# Fitting a nanobody to a response regulator receiver protein

How do you grip a surface where greasy side chains sit right beside charged ones? That is the problem posed by this site on a response regulator receiver protein from Geobacteraceae. Its helices and loops offer hydrocarbon to bury, but a binder that covers it must also find partners for the polar groups it takes away from water.

Here is the target: MARILLIDDDPQVRTVLKGFLQIGGHRVIEAENGRQGQRRLLDEQVDLVITDIVMPESDGFEVIMSSARKDSSLKIIAITGGSPNLTQQTLLTIAQRMPVSKVLAKPVTCEVLLTAVQDALAATAPQQLL

And here is our starting binder, a 120-residue nanobody: EVQLLESGGGEVQPGGSLRLSCAASGFTISGKMMSWYRQAPGKQREWVSVITSGGYTFYAESVKGRFTISRDNAKNTLYLQMSSLRAEDTAVYYCAKIGGRRYDTSDNYWGQGTLVTVKP

Co-folded model of the target and the binder:
């Protein structure tokens, strides 16, 4: 079981994804923007960050880069639905160049999300798990 | 009213340099995600570069190492420094503000473009 920071500015999407993660037996810490997410990382023990990329204030790229620099062992999954001026495909392409375990396209199913989480967490100790 | 005005386009020889500017009004570019796109004649618009809210920069593979995105918050202006220009860089270049959710049009804006022509 992992402590997962979930960052998404859409409260409906965040509620659905939280529900999926809880089905997987994970503890969820919520944030509605990148600034709040970074504060949660200071206040809480977090094993995995799941962040939306395009957000009104602090975008998910900021979360990814600042988190990876602060703690290179922190696992990160990026999720995107795109924006009118930056397509989902372009955002996925950019995110794959970043220090993330996985990049997911919205909408995300429960099975896809939980599989990505399991894979990301397993990579933290690959020799010990083999 | 939010507006983005591109300038600095023109004709240039292969290997040359240009600096494109995008003057923003109606919002501050500080802390915003801003992007450059280009559209060559008869082609679809393609992504060129993005600068994140905190200043990280990313580039399309075709321009990496040759182009530099930056901004001057005091002038509320986004820049694209272009060097080692090639014929395939000939396009209309667009500045874009990248906003929040996919359908929040009040937070996503697009300039009218500036033409860059690289002579063969």
């Amino acid at each position: 079981m992992a402590r997962i920071l979930l960052i998404d500015d859409d409260p409906q999407v965040r509620t659905v994804l939280k529900g999926f993660l809880q089905i997987g037996g994970h503890r969820v810490i919520e944030a509605e923007n990148g600034r709040q997410g970074q504060r949660r990382l200071l206040d809480e023990q977090v094993d995995l960050v799941i962040t939306d990329i395009v957000m009104p204030e602090s975008d998910g790229f900021e979360v990814i880069m600042s988190s990876a620099r602060k703690d290179s062992s922190l696992k990160i999954i990026a999720i995107t639905g795109g924006s009118p001026n930056l397509t989902q495909q372009t955002l996925l392409t950019i995110a794959q160049r970043m220090p993330v375990s996985k990049v997911l396209a919205k909408p995300v199913t429960c099975e896809v999300l939980l599989t990505a989480v399991q894979d990301a967490l397993a990579a933290t100790a690959p020799q010990q798990l083999l | 009213e939010v507006q983005l005005l591109e300038s600095g386009g023109g004709e240039v020889q292969p290997g040359g340099s240009l600096r494109l500017s995008c003057a923003a009004s109606g919002f501050t570019i500080s802390g915003k995600m801003m992007s450059w796109y280009r559209q060559a004649p008869g082609k679809q618009r393609e992504w060129v570069s993005v600068i994140t809210s905190g200043g990280y920069t990313f580039y399309a593979e075709s321009v990496k190492g040759r182009f530099t995105i930056s901004r001057d918050n005091a002038k509320n202006t986004l820049y694209l420094q272009m060097s080692s220009l090639r014929a395939e860089d000939t396009a209309v270049y667009y500045c874009a503000k990248i906003g929040g959710r996919r359908y929040d049009t009040s937070d996503n804006y697009w300039g009218q473009g500036t033409l860059v022509t690289v002579k063969p």

Every structure here is predicted, and every effect comes from a computed assessment of the interface, not a measurement. Numbering runs sequentially along each chain, with no antibody scheme.

At the start, the binder's CDR2 lies against the target's D59 and the helix carrying F61 and E62, while CDR3 meets the target's loop around N85. We compare each mutant with the reference, meaning the best design so far, from which it is made.

## G54Y and Y56F

We begin in CDR2. G54 grazes the target's E62, while Y56 rests against the target's E62, M65 and R69 and hydrogen-bonds to that arginine. Relative to the reference, these mutations make the nanobody a poorer predicted binder.

The mutant has no reliable placement, so we cannot read its contacts. Crowding at 54 and the missing hydroxyl at 56 are both plausible causes.

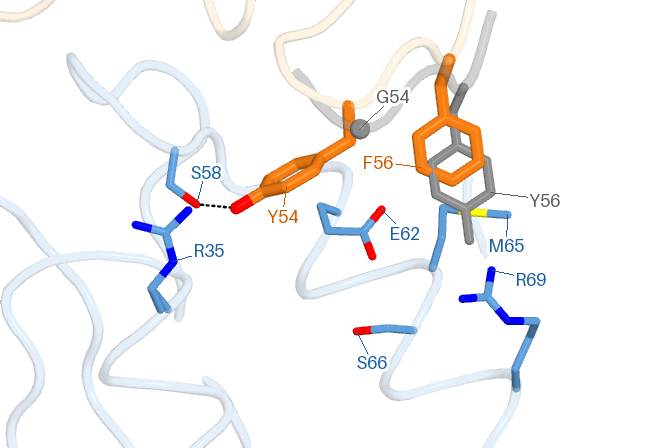
G54Y and Y56F near the target's E62, M65 and R69, with old side chains in gray, new ones in orange and target residues in blue. In every panel, a dashed line is a polar contact in that particular model; some don't hold up in repeat predictions, and the text doesn't count them.

## S53H and R102F

Let's talk about S53H and R102F. In CDR2, S53 hydrogen-bonds to both backbone and side chain of the target's D59; in CDR3, R102 leans on the target's S83. The pair is predicted to hurt binding.

Again the modelled complex is too uncertain to interpret. Histidine may fit badly where a small hydroxyl meets the aspartate, but R102F could contribute too.

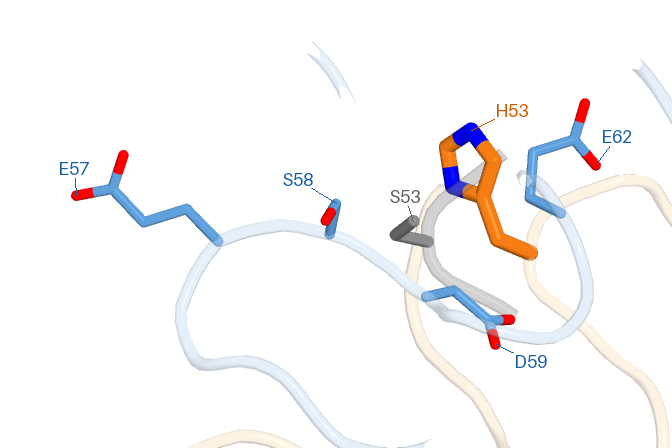
S53H beside the target's E57, S58, D59 and E62.

## G99V and Y109R

In CDR3, G99 brushes the target's V54 and S83, and the backbone of Y109 hydrogen-bonds to the target's N85. Given G99V and Y109R, the nanobody is expected to bind about as before, so the reference stays.

V99 gains a backbone hydrogen bond to the target's S83, while R109 makes only faint contact with N85. Nearby binder residues also rearrange against the target's D9 and D10. Gains and losses may simply cancel.

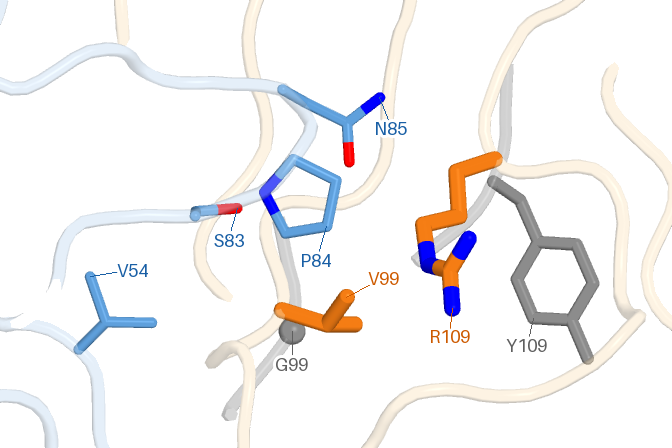
G99V and Y109R with the target's V54, S83, P84 and N85.

## T52S and S53T

Now two CDR2 neighbours trade side chains. T52 sits against the target's F61, and S53 bonds to the target's D59. Compared with the reference, the swap gives a better predicted binder, and we carry both mutations forward.

S52 still touches F61 and adds a hydrogen bond to the target's E62. T53 preserves the bonding to D59 and now nestles against it. Moving a methyl group one position along seems to improve the fit while keeping hydroxyls by the acids.

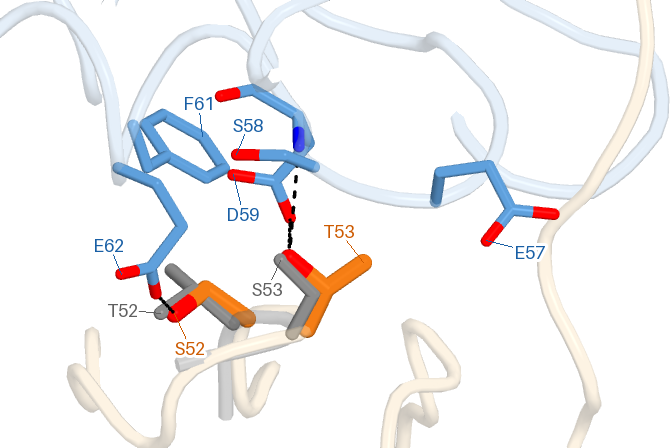
T52S and S53T among the target's D59, F61 and E62.

## G54H and G99D

Consider G54H with G99D. The backbone of G54 now hydrogen-bonds to the target's E62, and G99 skims the target's V54, S83 and P84. This combination hurts computed binding.

H54 lies against the target's S58 and E62, but without the backbone bond. D99 brings a charge and finds no partner for it. Either could account for the loss.

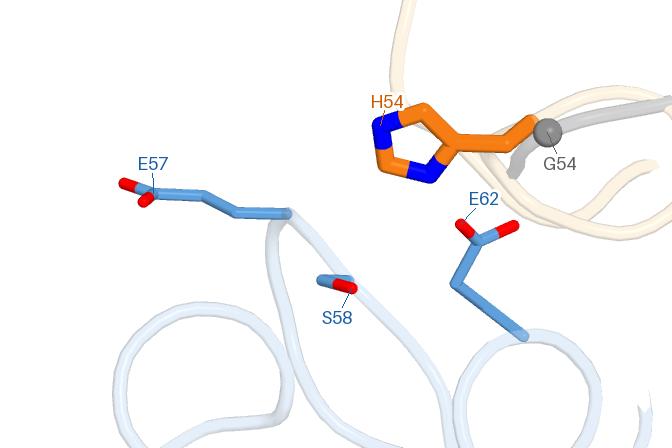
G54H next to the target's E57, S58 and E62.

## D104S

D104, in CDR3, only just reaches the target's P84. If the binder is given D104S, it is expected to bind much the same, and we keep the aspartate.

Serine makes no lasting contact, and the binder's T105 comes away from P84. Apparently neither that contact nor the charge at 104 matters much here.

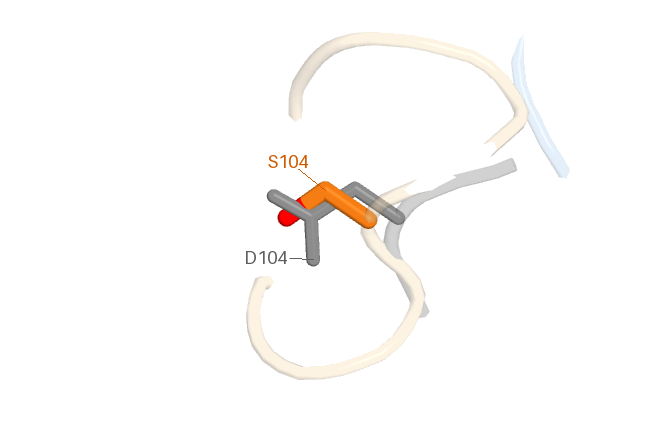
D104S, with no target residue near enough to draw.

## G100Y

G100, also in CDR3, has only glancing contact with the target's V54 and S83. Relative to the reference, G100Y makes the nanobody a better predicted binder, and this mutant becomes our reference.

The tyrosine settles against the target's M55 and P56, and the binder's G99 gains a backbone hydrogen bond to the target's N85. Methionine and proline are good partners for an aromatic ring, so the gain probably comes from covering surface that glycine leaves bare.

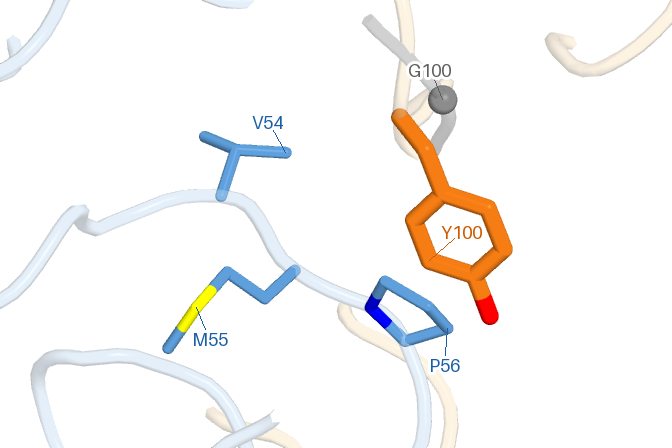
G100Y alongside the target's V54, M55 and P56.

## Y100R and R102M

Let's turn to Y100R and R102M. Y100 covers the target's M55 and P56, while R102 hydrogen-bonds to the backbone of the target's G81. Together, the mutations hurt predicted binding badly.

R100 keeps P56 and forms a salt bridge with the target's D9, but leaves M55. M102 trades its hydrogen bond for contact with the target's P84, and the binder's G99 loses its backbone bonds to the target's S83 and N85. A salt bridge seems poor compensation for all that.

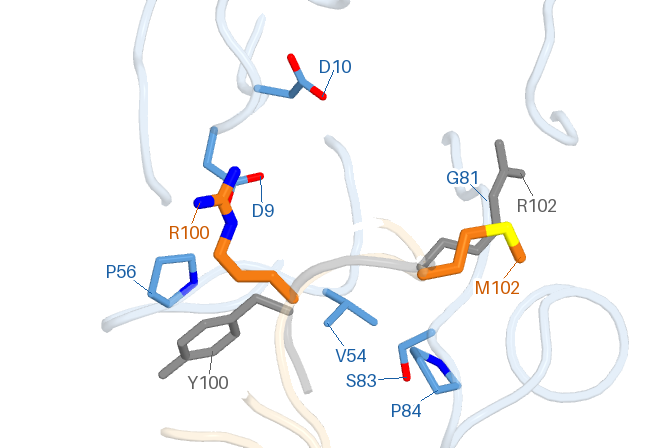
Y100R and R102M with the target's D9, P56, G81 and P84.

## M33K

In CDR1, M33 tucks in among the target's V54, D59 and F61. With M33K, the nanobody is expected to bind far worse.

No dependable arrangement of the complex emerges. You might hope that lysine would pair with D59, but valine and phenylalanine make this a largely greasy spot, where burying a charge is probably costly.

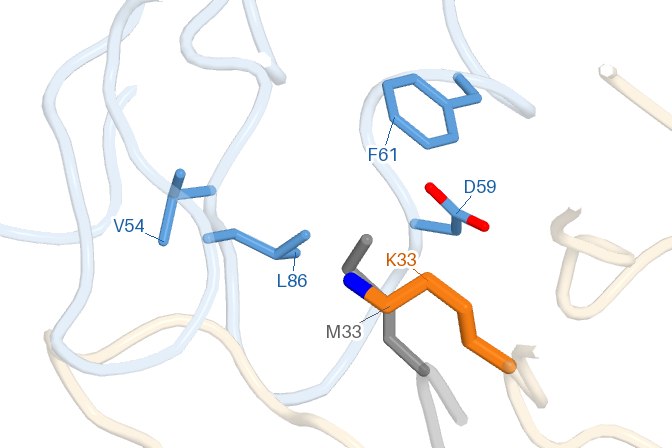
M33K amid the target's V54, D59, F61 and L86.

## S52A and T105S

S52 touches the target's F61 and hydrogen-bonds to its E62; T105, in CDR3, rests on the target's P84. Against the reference, S52A with T105S makes a poorer binder in the prediction.

Alanine keeps the F61 contact but cannot make the hydrogen bond, and S105 drifts off the target. Since the D104S mutant loses that same P84 contact with no evident cost, suspicion falls on the missing hydroxyl at 52.

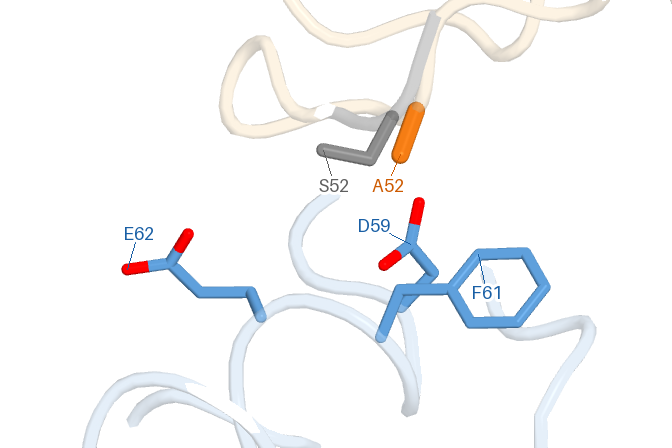
S52A near the target's D59, F61 and E62.

## N108D

Let's look at N108D, which turns an amide into an acid where CDR3 lies against the target's N85. It is predicted to hurt binding.

D108 still meets N85 and also reaches the target's P84, but the binder's G99 loses its backbone bond to N85 while its W110 gains one. The contacts give no clear verdict; perhaps a carboxylate is poorly accommodated at this point on a neutral loop.

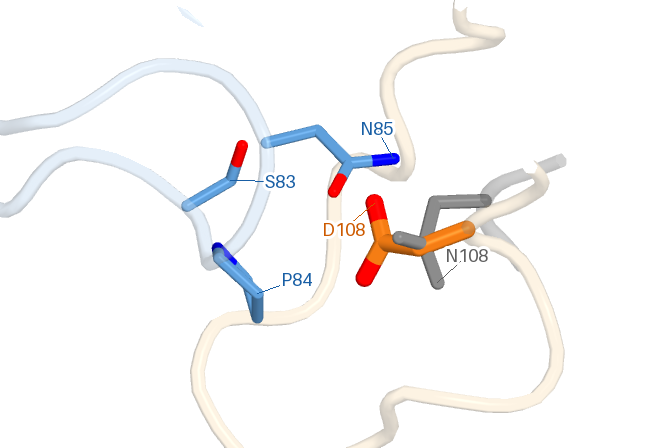
N108D by the target's S83, P84 and N85.

## T53S and D104E

T53 both bonds to and presses against the target's D59, and D104 grazes the target's P84. If we give the binder T53S and D104E, it is expected to bind worse.

Serine retains the hydrogen bonds but loses the snug fit. E104 has no steady partner, and the binder's T105 leaves P84. Position 104 tolerates serine, so the lost methyl at 53 looks the likelier cause, although glutamate may have its own cost.

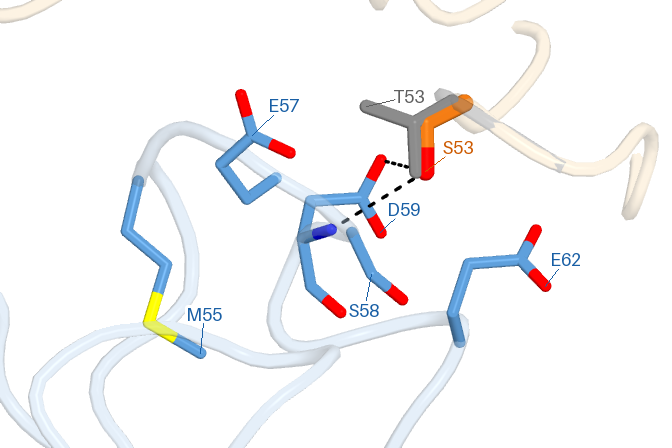
T53S with the target's E57, S58 and D59.

## T53Y and R102M

Here T53, anchored on the target's D59, changes together with R102, which bonds to the target's G81 backbone. Relative to the reference, the result is a poorer predicted binder.

Y53 reaches the target's E57 and S58 and hydrogen-bonds to its R35, but holds D59 only through its own backbone. M102 lies along the target's G82 and S83, without the G81 bond. The new contacts seem to be worth less than those they replace.

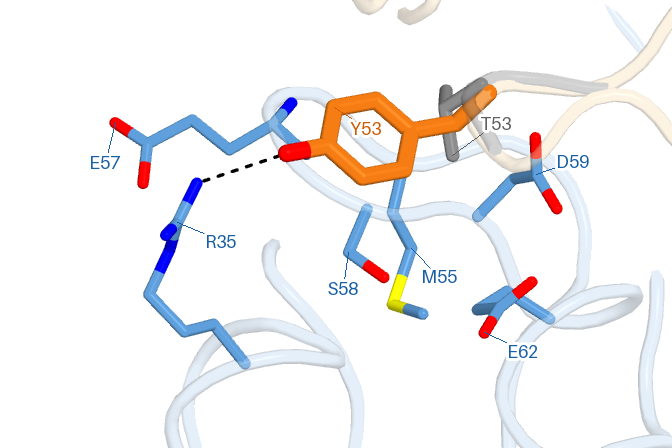
T53Y among the target's R35, E57, S58 and D59.

## M33I and T53S

Now take M33I with T53S. M33 fits among the target's V54, D59 and F61, and T53 holds that same aspartate. These mutations hurt modelled binding.

Isoleucine touches the same residues as methionine, while serine again gives up close packing with D59. That recurring loss points toward position 53, but we cannot clear the branched isoleucine of blame.

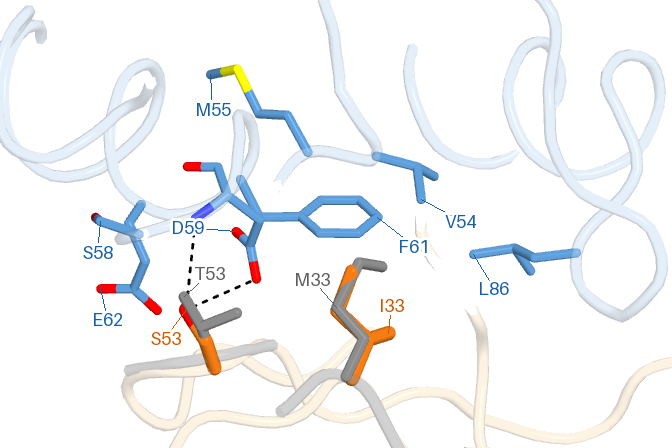
M33I and T53S beside the target's V54, D59 and F61.

## G54R and Y100F

G54 offers its backbone to the target's E62, and Y100 lies over the target's M55 and P56. Given G54R and Y100F, the nanobody is expected to bind far worse.

F100 keeps those contacts and adds the target's V54. R54, however, brings positive charge close to the target's R35, and the hydrogen bonds from binder positions 52 and 54 to E62 disappear. Arginine is the stronger suspect, though the tyrosine hydroxyl is not tested separately.

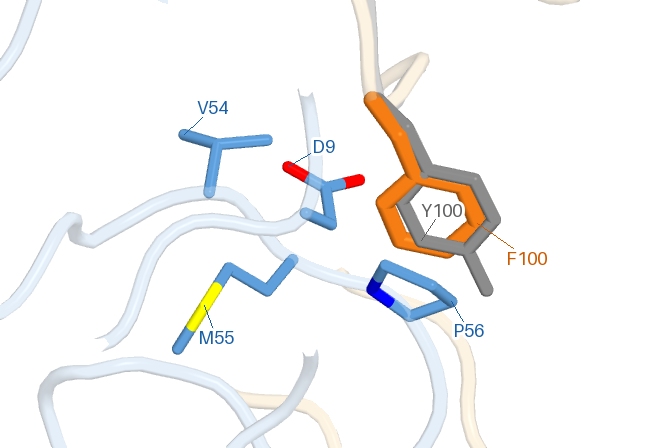
Y100F against the target's V54, M55 and P56.

## T105D and N108T

Back in CDR3, T105 touches the target's P84 and N108 the target's N85. Compared with the reference, T105D and N108T make a better predicted binder, and both are carried forward.

The new side chains have the same partners as the old, so the contacts do not explain the gain, and neither mutation can take the credit alone.

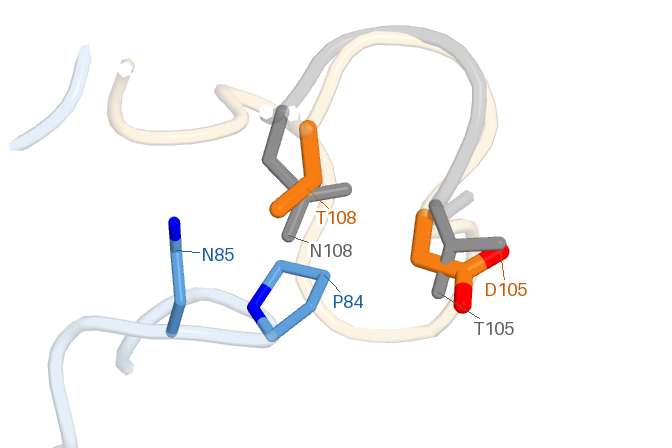
T105D and N108T at the target's P84 and N85.

## G31F and Y109D

Let's talk about G31F and Y109D. G31, in CDR1, is at the fringe of the target's E57, and Y109 now only brushes the target's N85. The pair hurts predicted binding severely.

Both new residues remain marginal contacts. The binder's D105 leaves the target's P84, and its R102 meets the target's D10, which hardly explains so large a drop. A change in the binder's own loop shapes is one possibility.

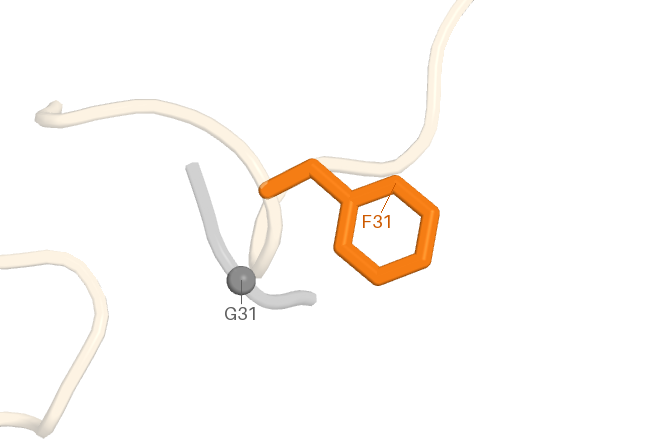
G31F, with no target residue within drawing range.

## The design with T52S, S53T, G100Y, T105D and N108T

The best design in the series carries these five mutations. Its predicted binding is far better than that of the start, and its interface is modelled with moderate confidence.

Here is its sequence: EVQLLESGGGEVQPGGSLRLSCAASGFTISGKMMSWYRQAPGKQREWVSVISTGGYTFYAESVKGRFTISRDNAKNTLYLQMSSLRAEDTAVYYCAKIGYRRYDDSDTYWGQGTLVTVKP

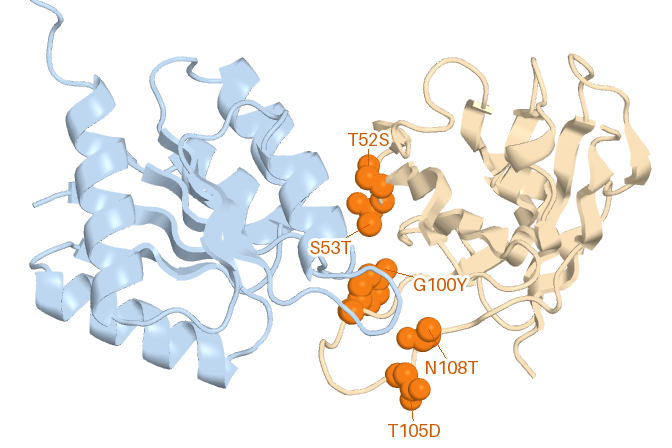
The whole final complex, with the target in pale blue, the binder in pale orange and side chains that differ from the start as orange spheres.

So what does this target want? The predictions favor hydrophobic cover for its greasy patches: the binder's M33 against the target's V54 and F61, and Y100 over the target's V54, M55 and P56. The binder's W47 and F58 cover the region around the target's I94, and its E61 pairs with the target's R97, though these go untested.

Facing the target's acidic D59 and E62, they favor small CDR2 residues that hydrogen-bond: serine at 52, threonine at 53 and glycine at 54, with Y56 reaching the target's R69. Along the target's S83 to N85 loop, the favored design uses backbone bonds from K97 and G99, together with the pair D105 and T108.

The clearest things to avoid in the binder are lysine at 33 and aspartate at 108, each tested alone. Paired mutations also argue against bulk at 53 or 54 and against replacing Y100 or R102. On this surface, the predictions favor adding contact while leaving the close hydrogen bonds to D59 and E62 intact.